The target is a TfoX N-terminal domain-containing protein from Intrasporangiaceae. Its site spans strands and loops, with methionines and aromatic side chains alongside several basic residues.

Target sequence: MTKPTDDGRAKFDVLVEELSAELDVQRASMFGMPSIKRRGGKAFAGLYGDDMVFKLDGPAHAEALSLEGAHLFEPMAGRPMKAWVQVPPAHEQRWLELAKAAEQALG

Starting nanobody (VHH) sequence: QLQLVESGGGLVQAGGSMRLSCAASGSTDVYNMGWHRQAPGKQRELVAAIGFGGTDYDDSVKGRFTISRDNTKNTVYLQMNSLKVEDTAVYYCARWDEDDFNMPAYWGQGTQVTVSS

A model of the two together, with the target as the first chain:
């Protein structure tokens, strides 16, 4: 199990606060992974270790994958999750925009 | 085809313990699994889940129920302690799809748990 560091959790907490200023979201847990969901709806982002994972489609998916160190989320070896992109904290300045894109992709 | 087979249910007195098992069969490695229950006249609700990040529990069972996994048997367990009459329900094993963590994709047939006072 990949747990976040205190620094990673702090960055996640900041992201949740920033996102909440613009969207109606709440904290959640997906199989023990800290996550963010649309209020009354589905989860679209989570903190895996110190990386963020985002459920994306369209241009935002491709853009996220182009970031250095980003890859499809693959918590089970050999079985990458096509819609979820894992983005390391080196790109934390992009996390808010990616989270908004993920929330919008829920429809 | 993935199949989920529950076992271990039955009748137990309040305050007692019971262990449910869910064996997953088929050609896929199944990682995100859990238990839901449906009491008479109520909707099916999540009880516990286990997956890539750890475990989740409904507040009503936290501290009394423990979900665990044996990867060598592809089996998930629900240890239920300090059982209450309110825990009486059909318990369903569930498995989430790899690409959708929000809703289970596969369900077992269910096993009855009856807690008598």
């Amino acid at each position: 199990m990949t747990k976040p560091t205190d620094d990673g959790r702090a960055k996640f907490d900041v992201l949740v606060e920033e996102l909440s200023a613009e969207l109606d979201v709440q904290r959640a847990s997906m199989f023990g992974m800290p996550s963010i969901k649309r209020r009354g709806g589905k989860a679209f982002a989570g903190l895996y270790g110190d990386d963020m994972v985002f459920k994306l489609d369209g241009p935002a998916h491709a853009e996220a994958l182009s970031l250095e160190g980003a890859h499809l989320f693959e918590p089970m070896a050999g079985r990458p999750m096509k819609a979820w992109v894992q983005v390391p904290p080196a790109h934390e300045q992009r996390w808010l925009e990616l989270a908004k894109a993920a929330e919008q992709a829920l429809g | 085809q993935l199949q989920l087979v529950e076992s271990g249910g039955g009748l137990v007195q309040a305050g007692g313990s019971m262990r449910l098992s869910c064996a997953a069969s088929g050609s896929t490695d199944v990682y995100n699994m859990g238990w839901h229950r449906q009491a008479p006249g109520k909707q099916r609700e999540l009880v516990a889940a286990i997956g890539f990040g750890g475990t989740d529990y409904d507040d009503s069972v936290k501290g009394r129920f423990t979900i665990s996994r044996d990867n060598t048997k592809n089996t998930v367990y629900l240890q239920m302690n300090s059982l209450k009459v309110e825990d009486t329900a059909v318990y369903y094993c569930a498995r989430w799809d790899e690409d959708d963590f929000n809703m289970p994709a596969y369900w077992g047939q269910g096993t009855q748990v009856t807690v008598s006072s």

All structures and outcomes here are computed rather than measured, and real binding may differ. Residues are numbered sequentially along each chain, not by an antibody scheme, and every mutation is in the binder.

F101M, in CDR3, ranks higher than the start and becomes the running best. Methionine keeps the ring's contacts with target Met30, Phe31, Phe73, Met81 and Trp84. Binder Asp99 gains a hydrogen bond to the target Lys82 backbone, and binder Asn102 settles against target Ala43, suggesting that a flexible side chain lets the loop seat better.

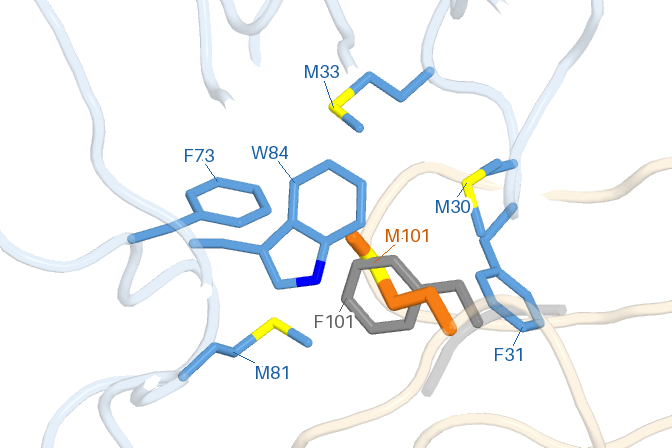
F101M, with the old side chain in gray, the new in orange and target residues, including Met30, Phe73 and Trp84, in blue. Only one of the repeated predictions is pictured each time, with dashes for its possible hydrogen bonds; only those that persist from model to model count as bonds in the text.

F52Y, in CDR2, is expected to hurt. Phenylalanine lies against target Phe31, Met33, Tyr48, Phe73 and Pro75, whereas tyrosine keeps only Phe73 and Pro75 and adds Met76. The hydroxyl may be hard to accommodate in this largely nonpolar patch.

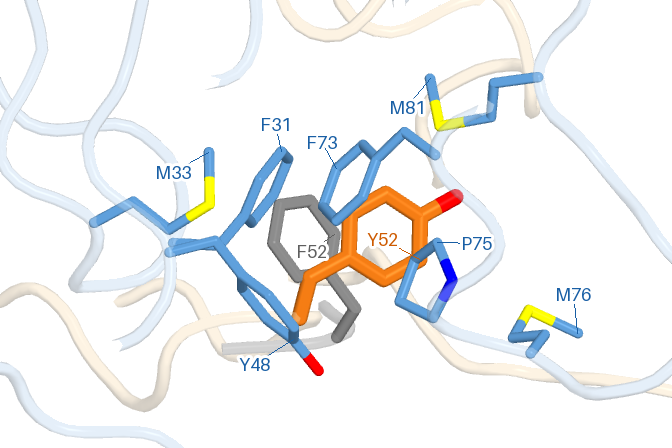
F52Y with target Phe31, Met33, Tyr48, Phe73, Pro75 and Met76.

With N32D, in CDR1, predicted binding is weaker. Either side chain touches target Phe31. Elsewhere, binder Asp100 gains a salt bridge to target Lys55, while target Arg79 loses contact with binder Asp29 and lies near the like-charged binder Arg95. Placing a carboxylate against a nonpolar ring plausibly adds a desolvation cost.

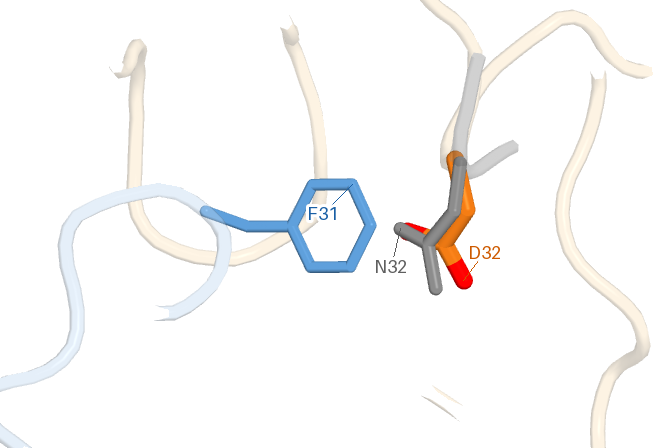
N32D beside target Phe31.

The D56S design, altered in CDR2, ranks far lower. Aspartate hydrogen-bonds to target Ser29 and to the backbone of Phe31 and Gly32. Serine only grazes these residues, and is probably too short to sustain the network.

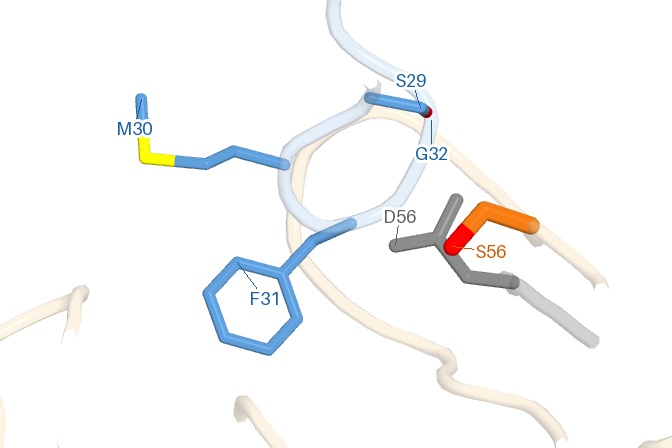
D56S with target Ser29, Phe31 and Gly32.

M101V weakens predicted binding. Valine still meets target Met30 and Phe31 but no longer reaches Phe73, Met81 or Trp84. Since both phenylalanine and methionine span that surface, length appears to matter as well as hydrophobicity.

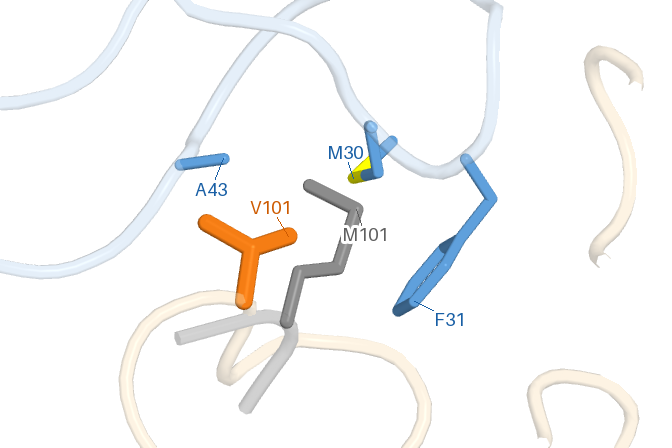
M101V near target Met30, Phe31 and Ala43, with the old binder laid onto the new pose.

D99S, in CDR3, is expected to help, and joins F101M in the running best. The hydrogen bond to the target Lys82 backbone disappears, serine finds no lasting partner, and binder Met101 loses contact with target Phe31. These contacts do not explain the gain.

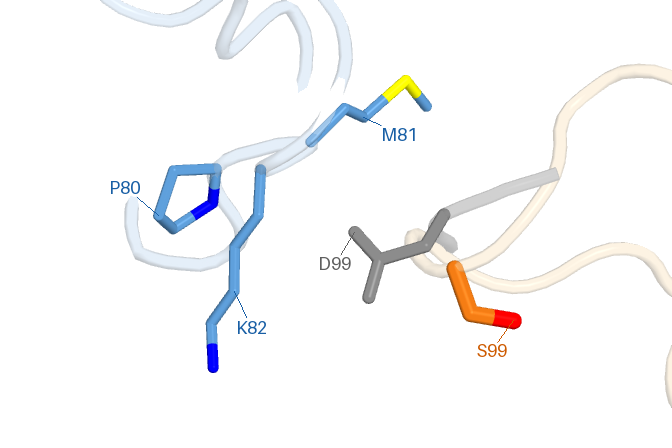
D99S with target Pro80, Met81 and Lys82.

F52Y, now made alongside Ser99, ranks far lower than the running best. Here tyrosine retains target Phe31, Tyr48, Phe73 and Pro75, losing only Met33. So large a penalty for so similar a fit may reflect burial of the hydroxyl without a hydrogen-bond partner.

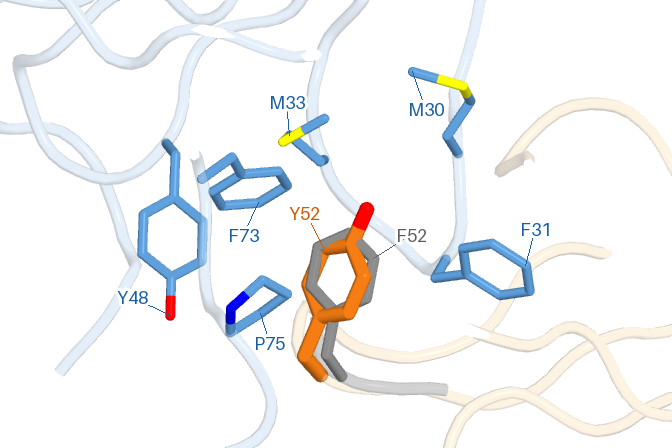
F52Y with target Phe31, Met33, Tyr48, Phe73 and Pro75.

Predicted binding is weaker with E98Y, in CDR3. Glutamate rests against target Arg79, while tyrosine covers Pro75, Met76, Arg79 and Met81 and hydrogen-bonds to the backbone of Met76 and Arg79. A broader footprint is thus no guarantee of a higher rank, and losing the negative charge beside the arginine may outweigh it.

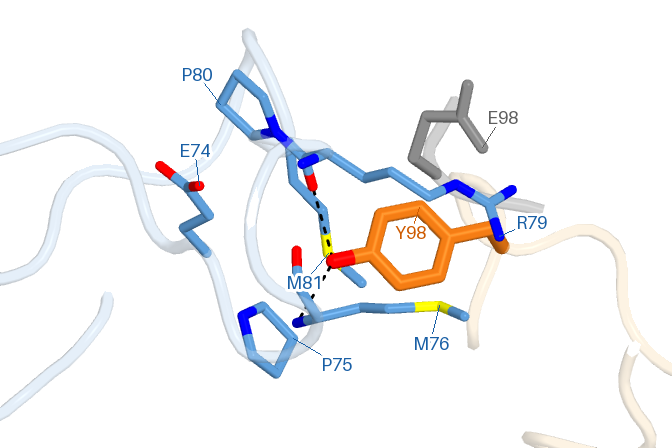
E98Y with target Pro75, Met76, Arg79 and Met81.

N102V, in CDR3, is expected to hurt greatly. Asparagine contacts target Lys42 and Ala43 and hydrogen-bonds to the Ala43 backbone. Valine, whose side chain cannot form such a bond, keeps only the Lys42 contact.

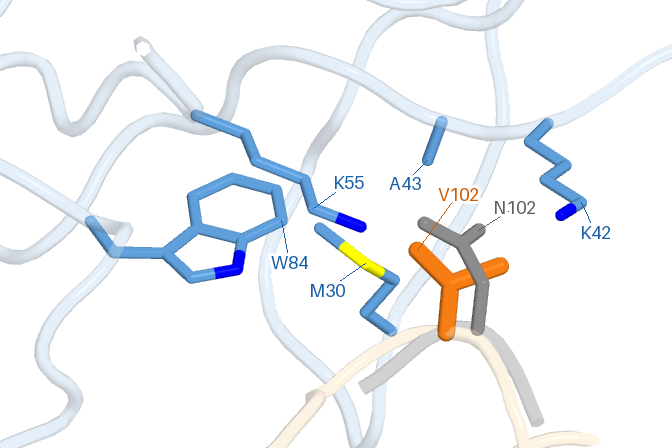
N102V with target Lys42 and Ala43.

G54A, in CDR2, makes predicted binding much weaker. Binder Gly53 and Gly54 both lose their main-chain hydrogen bonds to the target Phe31 backbone, and binder Phe52 parts from target Met33 and Tyr48. Alanine itself scarcely reaches Phe31. The turn probably needs a conformation, or a closeness of approach, that glycine allows.

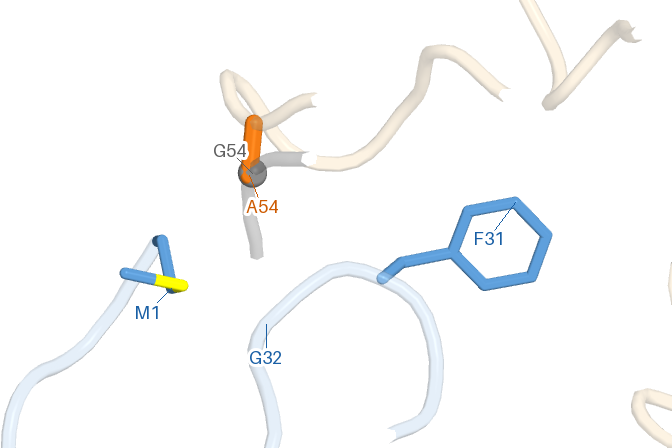
G54A with target Phe31 and Gly32.

The N102M design ranks far lower. Methionine preserves contact with both target Lys42 and Ala43, but the hydrogen bond to the Ala43 backbone is gone. Taken with valine, this points to the polar amide as the important feature of binder Asn102.

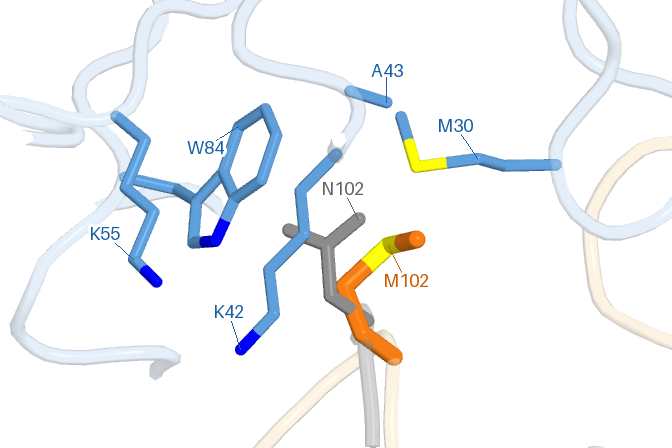
N102M with target Lys42 and Ala43.

With G53A, in CDR2, predicted binding is stronger, and the mutation is carried into the running best. Alanine keeps the main-chain hydrogen bond to target Phe31 and adds contacts with Gly32 and Met33. Its methyl group seems to fill spare room without disturbing the turn, unlike the same substitution at binder position 54.

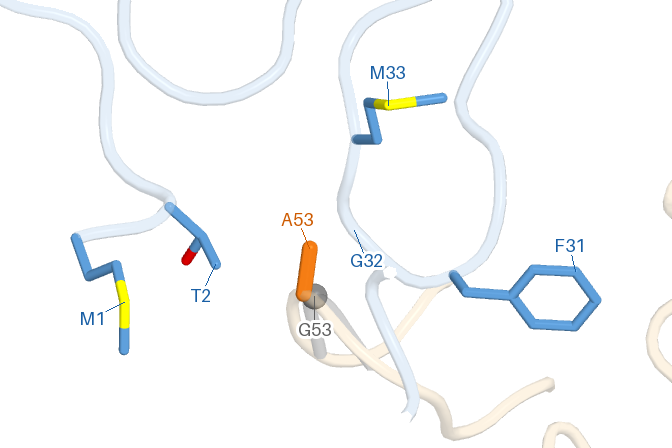
G53A with target Phe31, Gly32 and Met33.

F52Q ranks far below the new running best. Glutamine trades the ring's hydrophobic contacts for hydrogen bonds with target Tyr48 and Thr2, the latter involving backbone. Binder Ala53 also loses its bond to target Phe31 and its contact with Gly32, suggesting that the ring helps hold the adjoining turn in place.

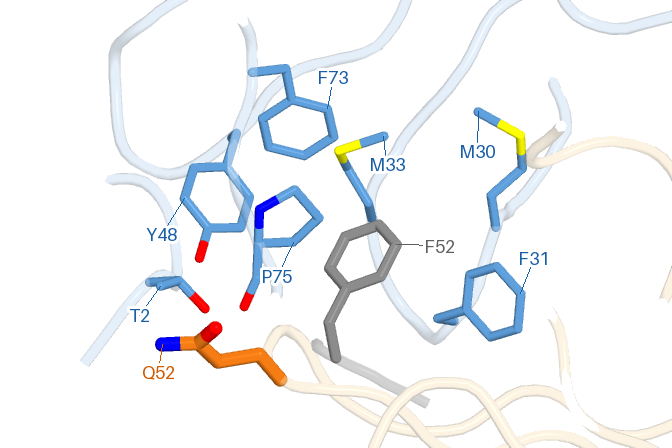
F52Q with target Thr2, Phe31, Met33 and Tyr48.

G51F, in CDR2, is expected to hurt severely. Glycine only brushes target Phe31, and with phenylalanine the binder cannot be placed reliably, so no new contacts can be read. There may simply be no room for a ring.

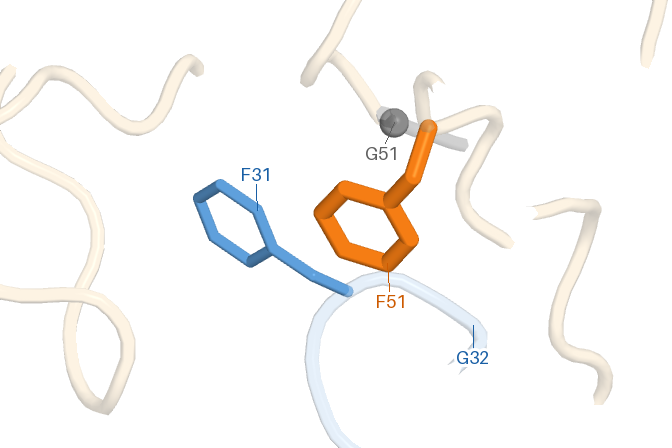
G51F with target Phe31 and Gly32.

D56E gives much weaker predicted binding. Glutamate keeps the hydrogen bonds to target Ser29 and the backbone of Phe31 and Gly32, adds one to the Met30 backbone, and shifts its packing from Phe31 to Met30. The contacts do not readily explain so large a drop, although the longer chain may make these bonds only under strain.

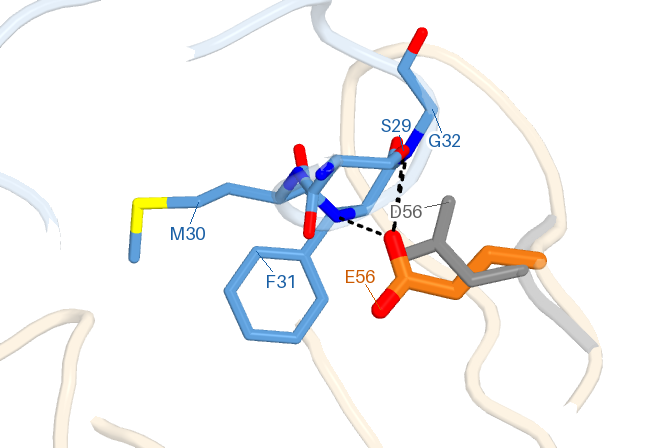
D56E with target Ser29, Met30, Phe31 and Gly32.

The F52L design ranks far lower. Of the ring's target partners, leucine retains only Pro75, and binder Ala53 again loses its hold on target Phe31 and Gly32. Hydrophobicity alone appears insufficient without the flat, broad shape of phenylalanine.

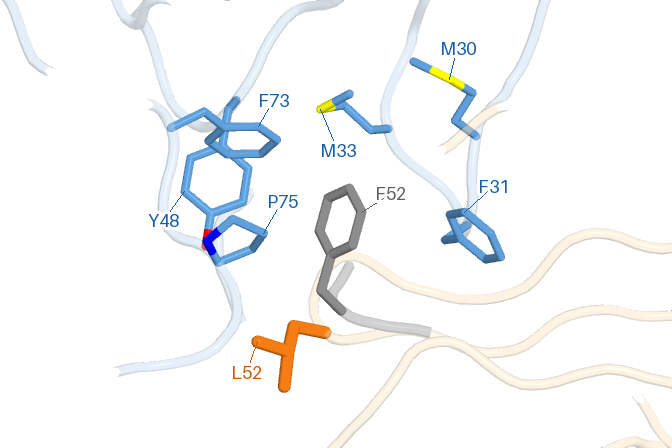
F52L with target Phe31, Met33, Tyr48, Phe73 and Pro75.

M103T, in CDR3, leaves predicted binding essentially unchanged and is not kept. Methionine has no persistent target contact and threonine merely skims target Lys42, consistent with a peripheral position.

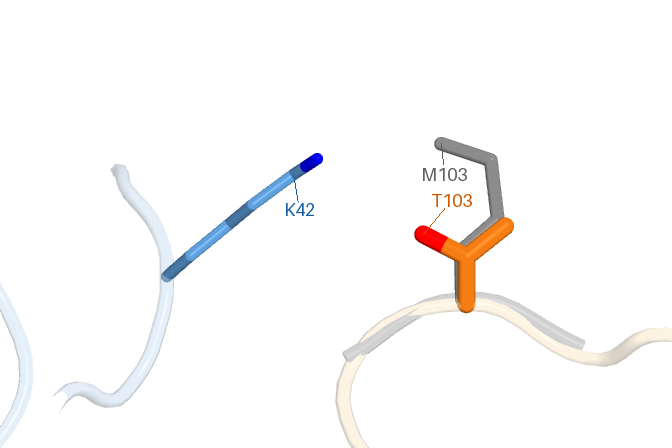
M103T beside target Lys42.

The best design overall combines G53A, D99S and F101M. It ranks far higher than the start, and its interface is predicted with confidence.

Final sequence: QLQLVESGGGLVQAGGSMRLSCAASGSTDVYNMGWHRQAPGKQRELVAAIGFAGTDYDDSVKGRFTISRDNTKNTVYLQMNSLKVEDTAVYYCARWDESDMNMPAYWGQGTQVTVSS

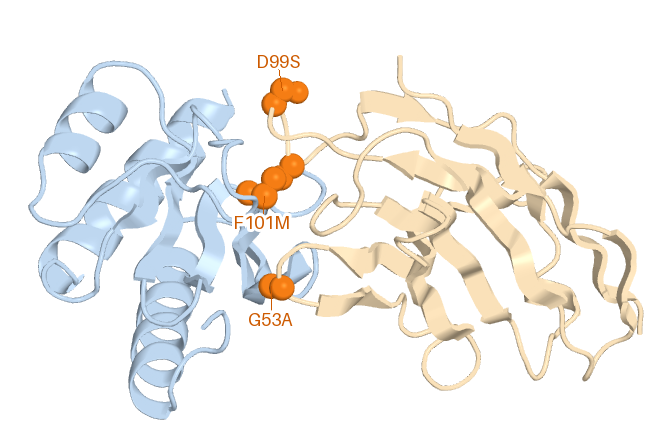
The final complex, with the target in pale blue, the binder in pale orange and the side chains changed by G53A, D99S and F101M as orange spheres.

The predictions favor a binder that surrounds target Phe31 and hydrogen-bonds to the backbone around it. Binder Asn32, Ala49, Phe52 and Trp96 all lie against this residue, and CDR2 carries much of the interface. It does best with glycine at 51 and 54, phenylalanine at 52, a small methyl group at 53, and aspartate rather than serine or glutamate at 56.

In CDR3, the predictions favor a long, flexible hydrophobic side chain at 101 that reaches target Phe73, Met81 and Trp84, and asparagine at 102 to bond with the target Ala43 backbone. Glutamate is preferred to tyrosine at 98, beside target Arg79, and serine to aspartate at 99, while 103 accepts methionine or threonine. The changes they disfavor are polar or aliphatic replacements at 52, added bulk at 51 or 54, a negative charge at 32, a short branched side chain at 101 and nonpolar residues at 102.